Side-chain changes in a nanobody directed at a DUF952 protein

The target was a DUF952 domain-containing protein from the Microgenomates group, and the sequence used may represent only one domain of it.

Target sequence: MKVFHLVRKDDWEKRKDLEYYAPPSLEREGFIHCSTVGQVLATASRRFSGVTDLLILIVNSDKVPTEIVYEDLRGTGEKHPHIYGPLSREAIEKVIAFLCDKDGEFTSLPIELDKYD

Starting nanobody sequence: QVQLQESGGGLVQAGDSLRLSCAASGRTLGIFIMGWFRQAPGKEREFVAGISFFLGSTHYADFVKGRFTISRDNVKNTVYLQMNSLKPEDTAVYYCAAGRSLTVVTSEEDYQYWGQGTQVTVSS

Predicted structure:
Amino acid sequence: MKVFHLVRKDDWEKRKDLEYYAPPSLEREGFIHCSTVGQVLATASRRFSGVTDLLILIVNSDKVPTEIVYEDLRGTGEKHPHIYGPLSREAIEKVIAFLCDKDGEFTSLPIELDKYD
Amino acid sequence: QVQLQESGGGLVQAGDSLRLSCAASGRTLGIFIMGWFRQAPGKEREFVAGISFFLGSTHYADFVKGRFTISRDNVKNTVYLQMNSLKPEDTAVYYCAAGRSLTVVTSEEDYQYWGQGTQVTVSS
């Protein structure tokens, strides 16, 4: 099963050579923010509107040794996968670009996600 | 939403040993380190020892000099401080702390949750 993590290229580049991937949310909130494939567009539009260097990390949940909890901590009415620990490099199956349009909107998924759906 | 409960403090004589325990309860999923700080009367609170749950690594303040050992048992989110060869200078309130850092950090502002403290008194 796959979950999807959105990150800016610069933030990923700072961390890609480390033994484990640990974004700032891990220290700030205790978990890594993720999406199901069906949540990726809405999450990108809500949290990353206008970001031109967005990446999608495709995470293999079977290779994540810590808990993944689907929860709605903000009360939005929708549960999102949260990973309660850092990611090993083997858990990160692929890193793909996620481009917005000229208005900064995310309107369609990268075609690479069709084979993971 | 995390509660930390210290136990095992008390009055002992110089040269004695004492074992402190700290149990974390509540929403503990995002806790990756636990550690011990101490505060002697009239002094600032200082780092004693810490352990990383993910890396298994430990770190000790220089004044420990091999006398104290931090450990984690098979019960997750519970740590111990084994204190050997105690000196009167070790007299303090000992606080358990928990945080979200993946590596052991020594500044108290990097720990998000704190226990109420347990008194350790070492008489000469």
């Amino acid at each position: 099963m796959k979950v999807f993590h959105l990150v800016r290229k610069d933030d990923w580049e700072k961390r890609k050579d480390l033994e484990y991937y640990a974004p700032p949310s891990l220290e700030r909130e205790g978990f890594i923010h993720c999406s199901t494939v069906g949540q990726v567009l809405a999450t990108a539009s809500r949290r990353f509107s206008g970001v031109t260097d967005l990446l999608i990390l495709i995470v293999n949940s079977d290779k994540v040794p810590t808990e993944i909890v689907y929860e709605d901590l903000r009360g939005t009415g929708e549960k999102h996968p949260h990973i309660y620990g850092p990611l090993s490099r083997e858990a990160i199956e692929k890193v793909i670009a996620f481009l917005c349009d000229k208005d900064g909107e995310f309107t369609s998924l990268p075609i690479e996600l069709d084979k993971y759906d | 939403q995390v509660q930390l409960q210290e136990s095992g403090g008390g009055l002992v004589q110089a040269g004695d040993s004492l074992r402190l325990s700290c149990a974390a309860s509540g929403r503990t999923l995002g806790i990756f380190i636990m550690g011990w700080f101490r505060q002697a009367p009239g002094k600032e609170r200082e780092f004693v020892a810490g352990i990383s749950f993910f890396l298994g690594s430990t770190h000790y303040a220089d004044f420990v000099k091999g006398r104290f050992t931090i450990s984690r048992d098979n019960v997750k989110n519970t740590v111990y401080l084994q204190m050997n060869s105690l000196k009167p200078e070790d007299t303090a309130v000992y606080y358990c702390a928990a945080g979200r850092s993946l590596t052991v950090v020594t500044s108290e502002e990097d720990y998000q949750y704190w226990g109420q403290g347990t008194q350790v008194t070492v008489s000469s």

The site on the target comprised a helical stretch from L26 to E29, strand residues V69 and E71, and loop residues including Y20, G30, P65 to E67, L73 and Y84 to P86. Numbering is sequential along each chain and follows no antibody scheme. All structures and outcomes came from computation, and none was measured by experiment. Each design was built on the best design so far and compared with it.

1. L55Y replaced a leucine in the binder's CDR2, whose contacts were unknown because the starting nanobody could not be placed reliably on the target. The change was predicted to favor binding and was kept. Y55 rested against target Y20, suggesting that contact between aromatic rings helped to settle the complex.

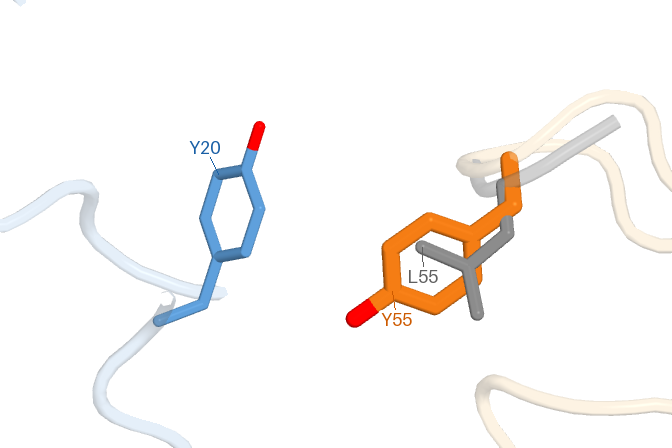
L55Y beside target Y20, with the old side chain in gray, the new one in orange and the target residue in blue. In every panel, a dashed line is a polar contact in that particular model; some don't hold up in repeat predictions, and the text doesn't count them.

2. R27H and S101P were made together. In CDR1, binder R27 had formed a salt bridge with target E71 and a hydrogen bond to Y84, while S101 in CDR3 only grazed target E27. The variant was predicted to associate far less readily and was discarded. No reliable complex emerged. Histidine may have lacked the reach and charge of arginine, or proline may have distorted CDR3.

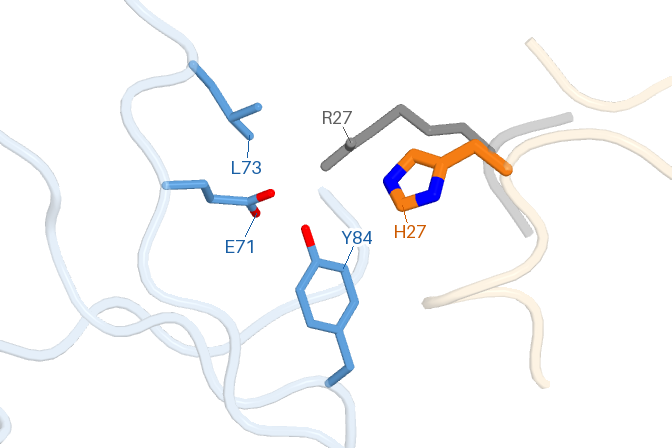
R27H with target E71, L73 and Y84.

3. L29A and F32L shrank two CDR1 side chains. Binder L29 had lain against target E67 and Y84, and binder F32 against target L26, G30, Y84 and G85. With both applied, modelled binding weakened greatly. The nanobody's position became uncertain, plausibly through lost packing around target Y84, although neither change could be singled out.

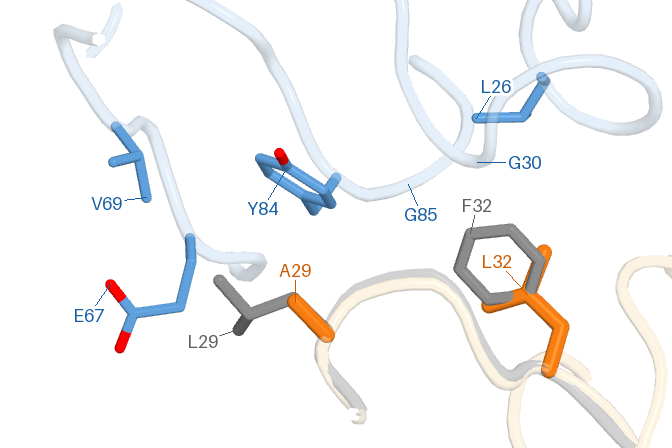
F32L and L29A, overlaid on the earlier design's pose, with target L26, G30, E67, V69, Y84 and G85.

4. L29A was next paired with G30S in CDR1. The leucine had contacted target E67 and Y84, and the binder's glycine had just brushed target G30 and Y84. Predicted binding worsened sharply, and the model settled on no definite arrangement. The recurrence of L29A cast suspicion on the loss of leucine, but it was never tested alone.

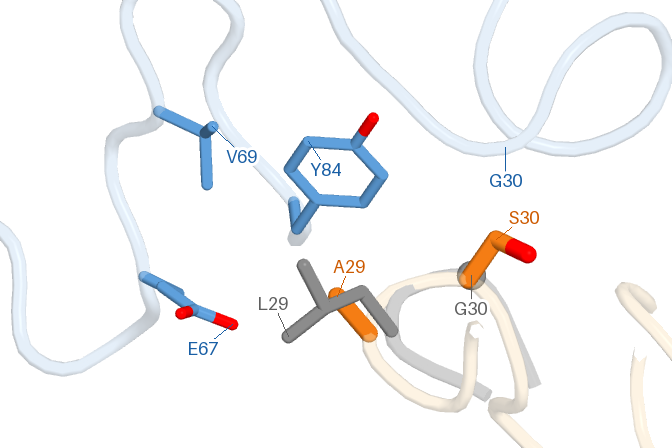
L29A and G30S with target G30, E67, V69 and Y84.

5. S101R and L102S altered CDR3, where the serine had lightly touched target E27 and the leucine had leaned on target P86. Computed affinity was much lower than for the best design so far. The complex could not be modelled with confidence. Losing the hydrophobic leucine may have outweighed any benefit of a positive charge near the glutamate.

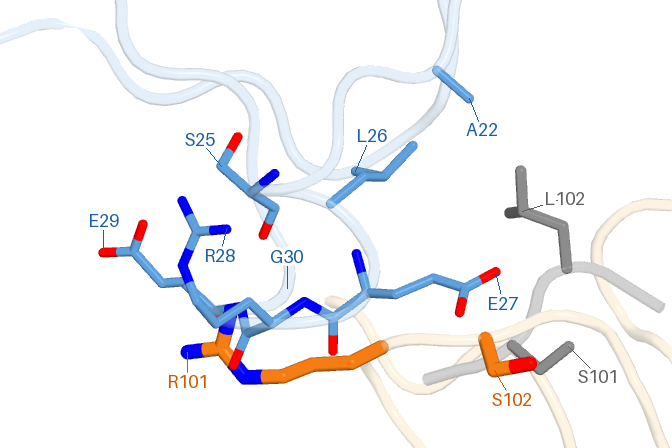
L102S and S101R, overlaid on the earlier design's pose, with target A22 and S25 to G30.

6. S101N alone exchanged the binder serine at the edge of target E27 for an amide. The variant was predicted to lose much of its affinity. It had no dependable placement, so no contacts were available to explain the loss.

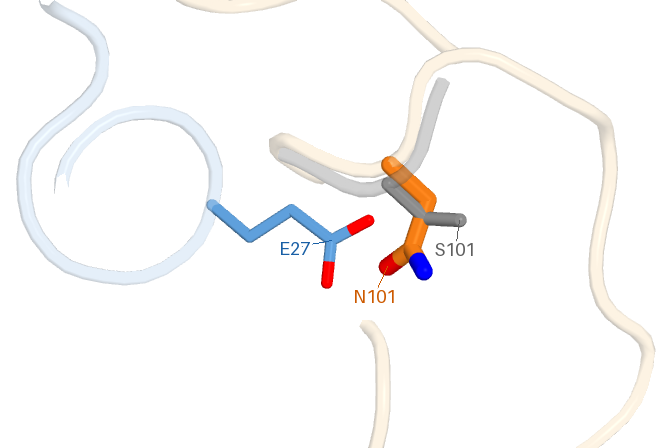
S101N with target E27.

7. S101K and T106V were combined in CDR3, where the serine had scarcely reached target E27 and the threonine had made no lasting contact. The pair was predicted to favor binding strongly, and both changes were carried forward. K101 lay along target E27 and formed a salt bridge with it, whereas V106 still had no steady partner. The charge pair was the likelier cause, although an indirect effect of valine could not be excluded.

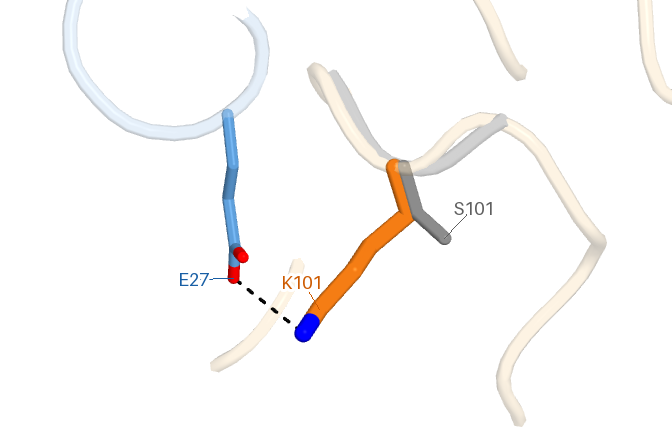
S101K with target E27.

8. G30T in CDR1 accompanied Q112L in CDR3. The binder's glycine had been in marginal contact with target G30 and Y84, and the glutamine had held no stable contact. The variant was predicted to associate more readily and became the best design so far. T30 packed against target G30 and Y84, binder R27 gained contact with target L73, and L112 remained without a steady partner. Threonine probably filled a small gap, but its effect was not separated from that of Q112L.

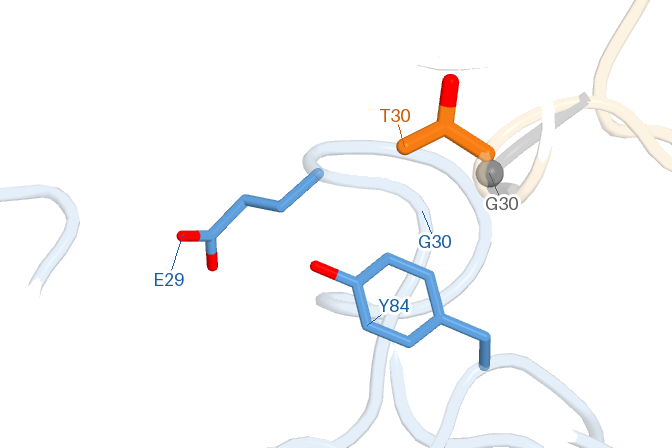
G30T with target E29, G30 and Y84.

9. L29Y and T30I enlarged neighboring CDR1 residues, of which the leucine had touched target E67 and Y84, and the threonine target G30 and Y84. When both were applied, modelled binding weakened markedly. Y29 additionally reached target V69, but I30 retained only target Y84. Binder R27 lost its hold on target L73 and Y84. At target E27, binder K101 lost its packing while L102 gained packing and a backbone hydrogen bond. The extra bulk seemed to have shifted the interface, at a cost that the new contacts did not repay.

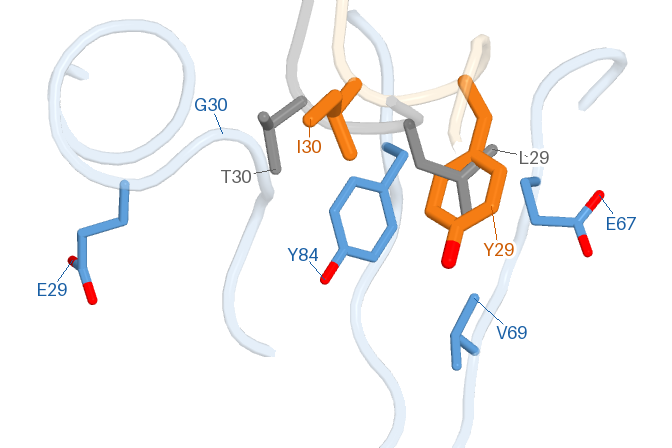
L29Y and T30I with target E29, G30, E67, V69 and Y84.

10. L29V shortened the binder leucine beside target E67 and Y84, while R100Q replaced a CDR3 arginine that had lain across target E27, E29 and G30 and hydrogen-bonded to the backbone of R28. Predicted binding worsened greatly, and no trustworthy pose remained. Removing a positive charge beside the glutamates was a plausible cause, as was the shorter reach of valine.

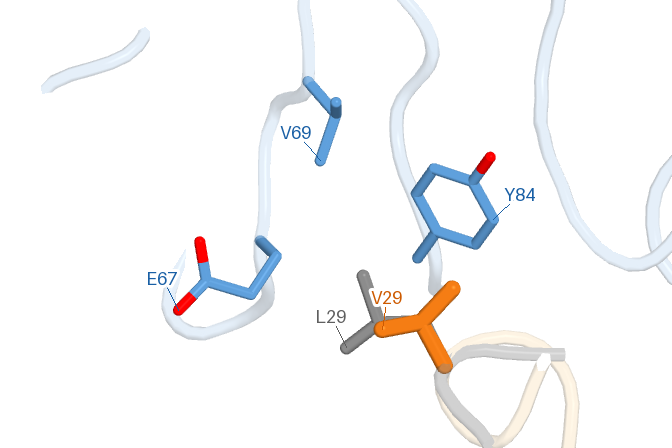
L29V, overlaid on the earlier design's pose, with target E67, V69 and Y84.

11. F32N removed the CDR1 ring that had sat among target L26, G30, Y84 and G85. Computed affinity was far lower, and the nanobody could no longer be positioned reliably. Glycines leave the backbone open to close approach by a flat ring, and a small polar amide probably could not cover that surface.

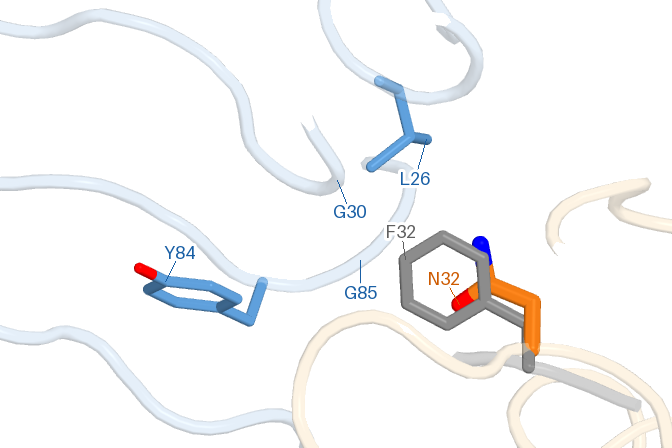
F32N with target L26, G30, Y84 and G85.

12. T30N replaced the binder threonine that had rested on target G30 and Y84. The variant was predicted to lose affinity. N30 touched the same residues, and binder R27 even gained packing against target Y84, so the contacts did not explain the decline. The branched shape of threonine may simply have fitted better.

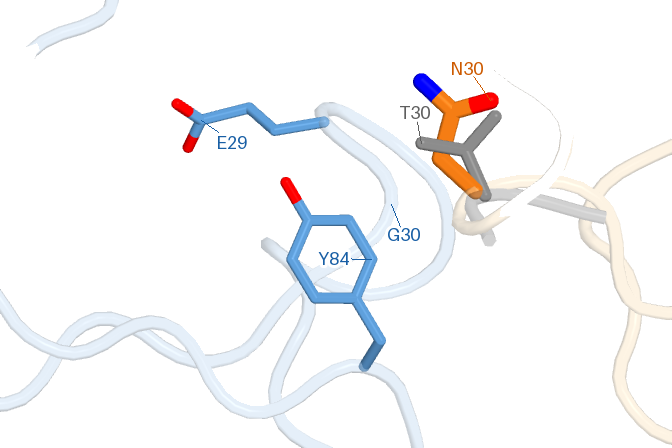
T30N with target E29, G30 and Y84.

13. R100K kept the charge of the binder arginine that had spanned target E27, E29 and G30 and bonded to the R28 backbone. The change was predicted to disfavor binding strongly. K100 preserved the packing but lacked the hydrogen bond, and binder R27 and T30 lost contact with target L73 and G30, respectively. Charge alone appeared insufficient, with the guanidinium group of arginine probably helping to fix the nanobody's orientation.

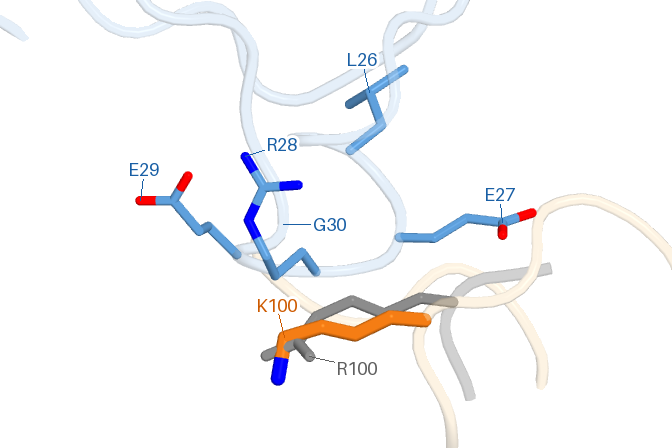
R100K with target L26, E27, R28, E29 and G30.

14. F54W enlarged a CDR2 ring that had contacted target Y20, T66 and P86, and K101H replaced the lysine paired with target E27. The variant was predicted to associate much less readily. W54 kept the earlier contacts and added target P65, whereas H101 hardly reached target E27. The lost salt bridge was the more evident explanation, although tryptophan might also have contributed.

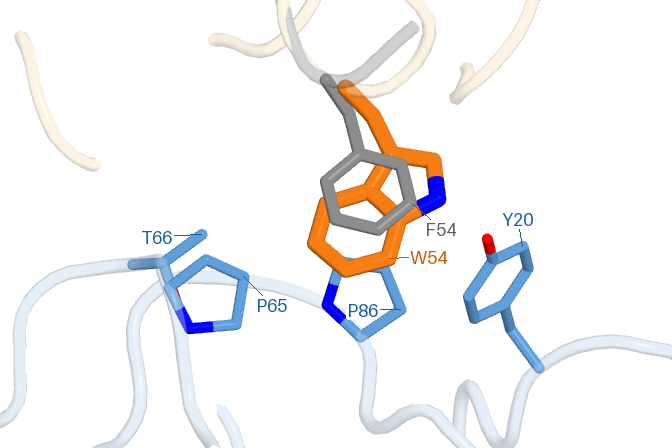
F54W with target Y20, P65, T66 and P86.

15. L102V trimmed the CDR3 leucine, which by now lay between target L26 and P86. With this change, modelled binding weakened substantially. V102 kept target P86 but touched Y20 in place of L26, suggesting that the length of leucine was needed to reach the target's helix.

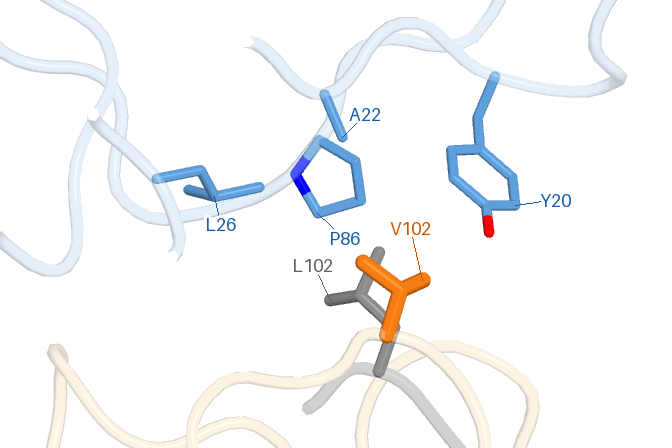
L102V with target Y20, A22, L26 and P86.

16. F32R put a long, charged side chain where the binder's ring had met target L26, G30, Y84 and G85. Predicted binding worsened severely. R32 packed against target L26 and hydrogen-bonded to the backbone of L26 and G30, but gave up Y84 and G85. These polar bonds apparently could not make up for the ring's broader packing.

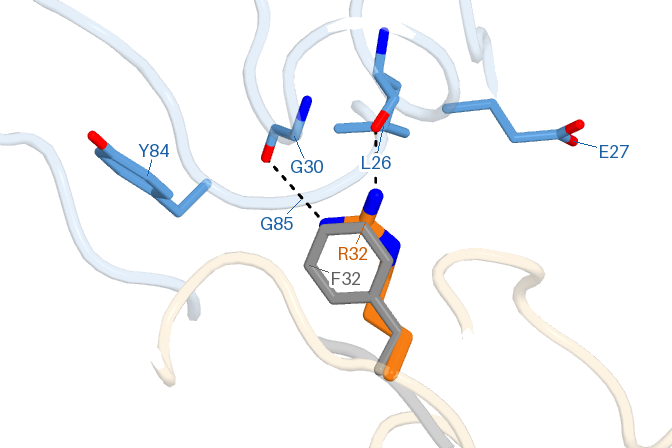
F32R with target L26, E27, G30, Y84 and G85.

17. K101Y substituted an aromatic ring for the binder lysine that had formed the salt bridge with target E27. Computed affinity was far below that of the best design so far, and the binding arrangement was unresolved. An uncharged tyrosine could not preserve the ion pair, which probably contributed to the loss.

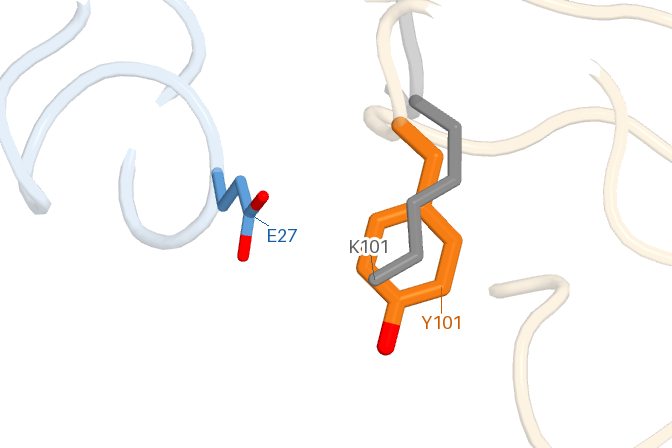
K101Y with target E27.

18. F32E introduced an acid in place of the binder's ring against target L26, G30, Y84 and G85. The variant was predicted to lose a great deal of affinity, and no convincing complex was obtained. Besides sacrificing aromatic packing, glutamate may have been repelled by nearby target E27 and E29.

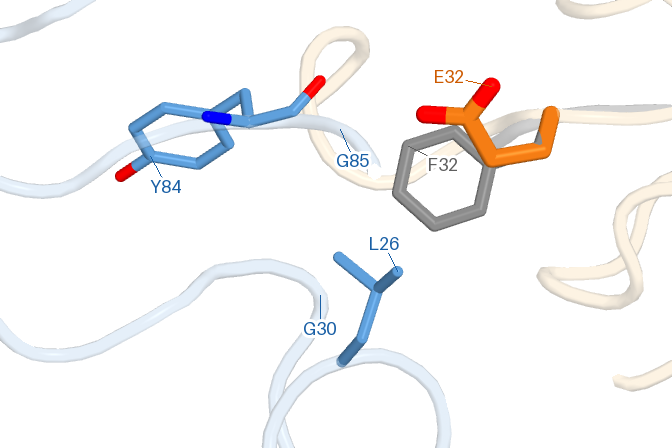
F32E, overlaid on the earlier design's pose, with target L26, G30, Y84 and G85.

The best design overall was design 8, which carried G30T, L55Y, S101K, T106V and Q112L. It had a confidently modelled interface and was predicted to bind far better than the starting nanobody.

Final sequence: QVQLQESGGGLVQAGDSLRLSCAASGRTLTIFIMGWFRQAPGKEREFVAGISFFYGSTHYADFVKGRFTISRDNVKNTVYLQMNSLKPEDTAVYYCAAGRKLTVVVSEEDYLYWGQGTQVTVSS

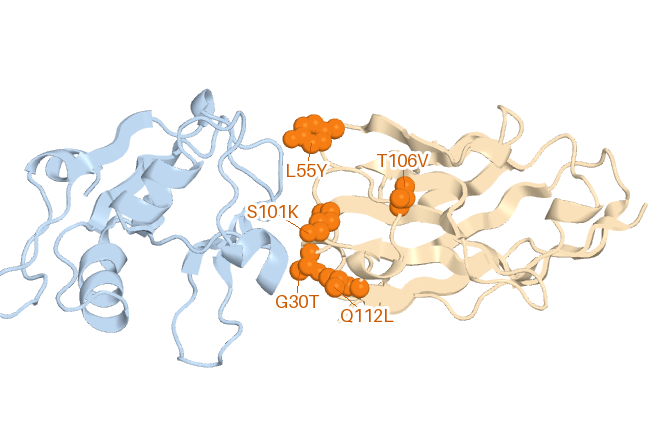
The whole final complex, with the target in pale blue, the binder in pale orange and the side chains that differ from the start as orange spheres.

Against the target's acidic helix, the predictions favored particular basic residues in CDR3. Binder position 100 called for arginine, which bonded to the backbone of target R28, and position 101 did best with lysine, which paired with target E27. Beside them, leucine at 102 bridged target L26 and P86.

In CDR1, the predictions favored phenylalanine at 32 over the surface formed by target L26, G30, Y84 and G85, with threonine at 30 alongside. Binder L29 and R27 completed the contacts around target Y84, although neither was changed alone. In CDR2, tyrosine at 55 was preferred to leucine against target Y20, which binder F54 also touched. Binder V106 and L112 had no demonstrated role.

The predictions disfavored polar or charged residues at binder position 32, uncharged replacements for K101, shorter side chains at 102 and added bulk at 29 and 30 together. Even the conservative changes R100K and L102V were costly, and new contacts did not improve predicted binding when they displaced established ones.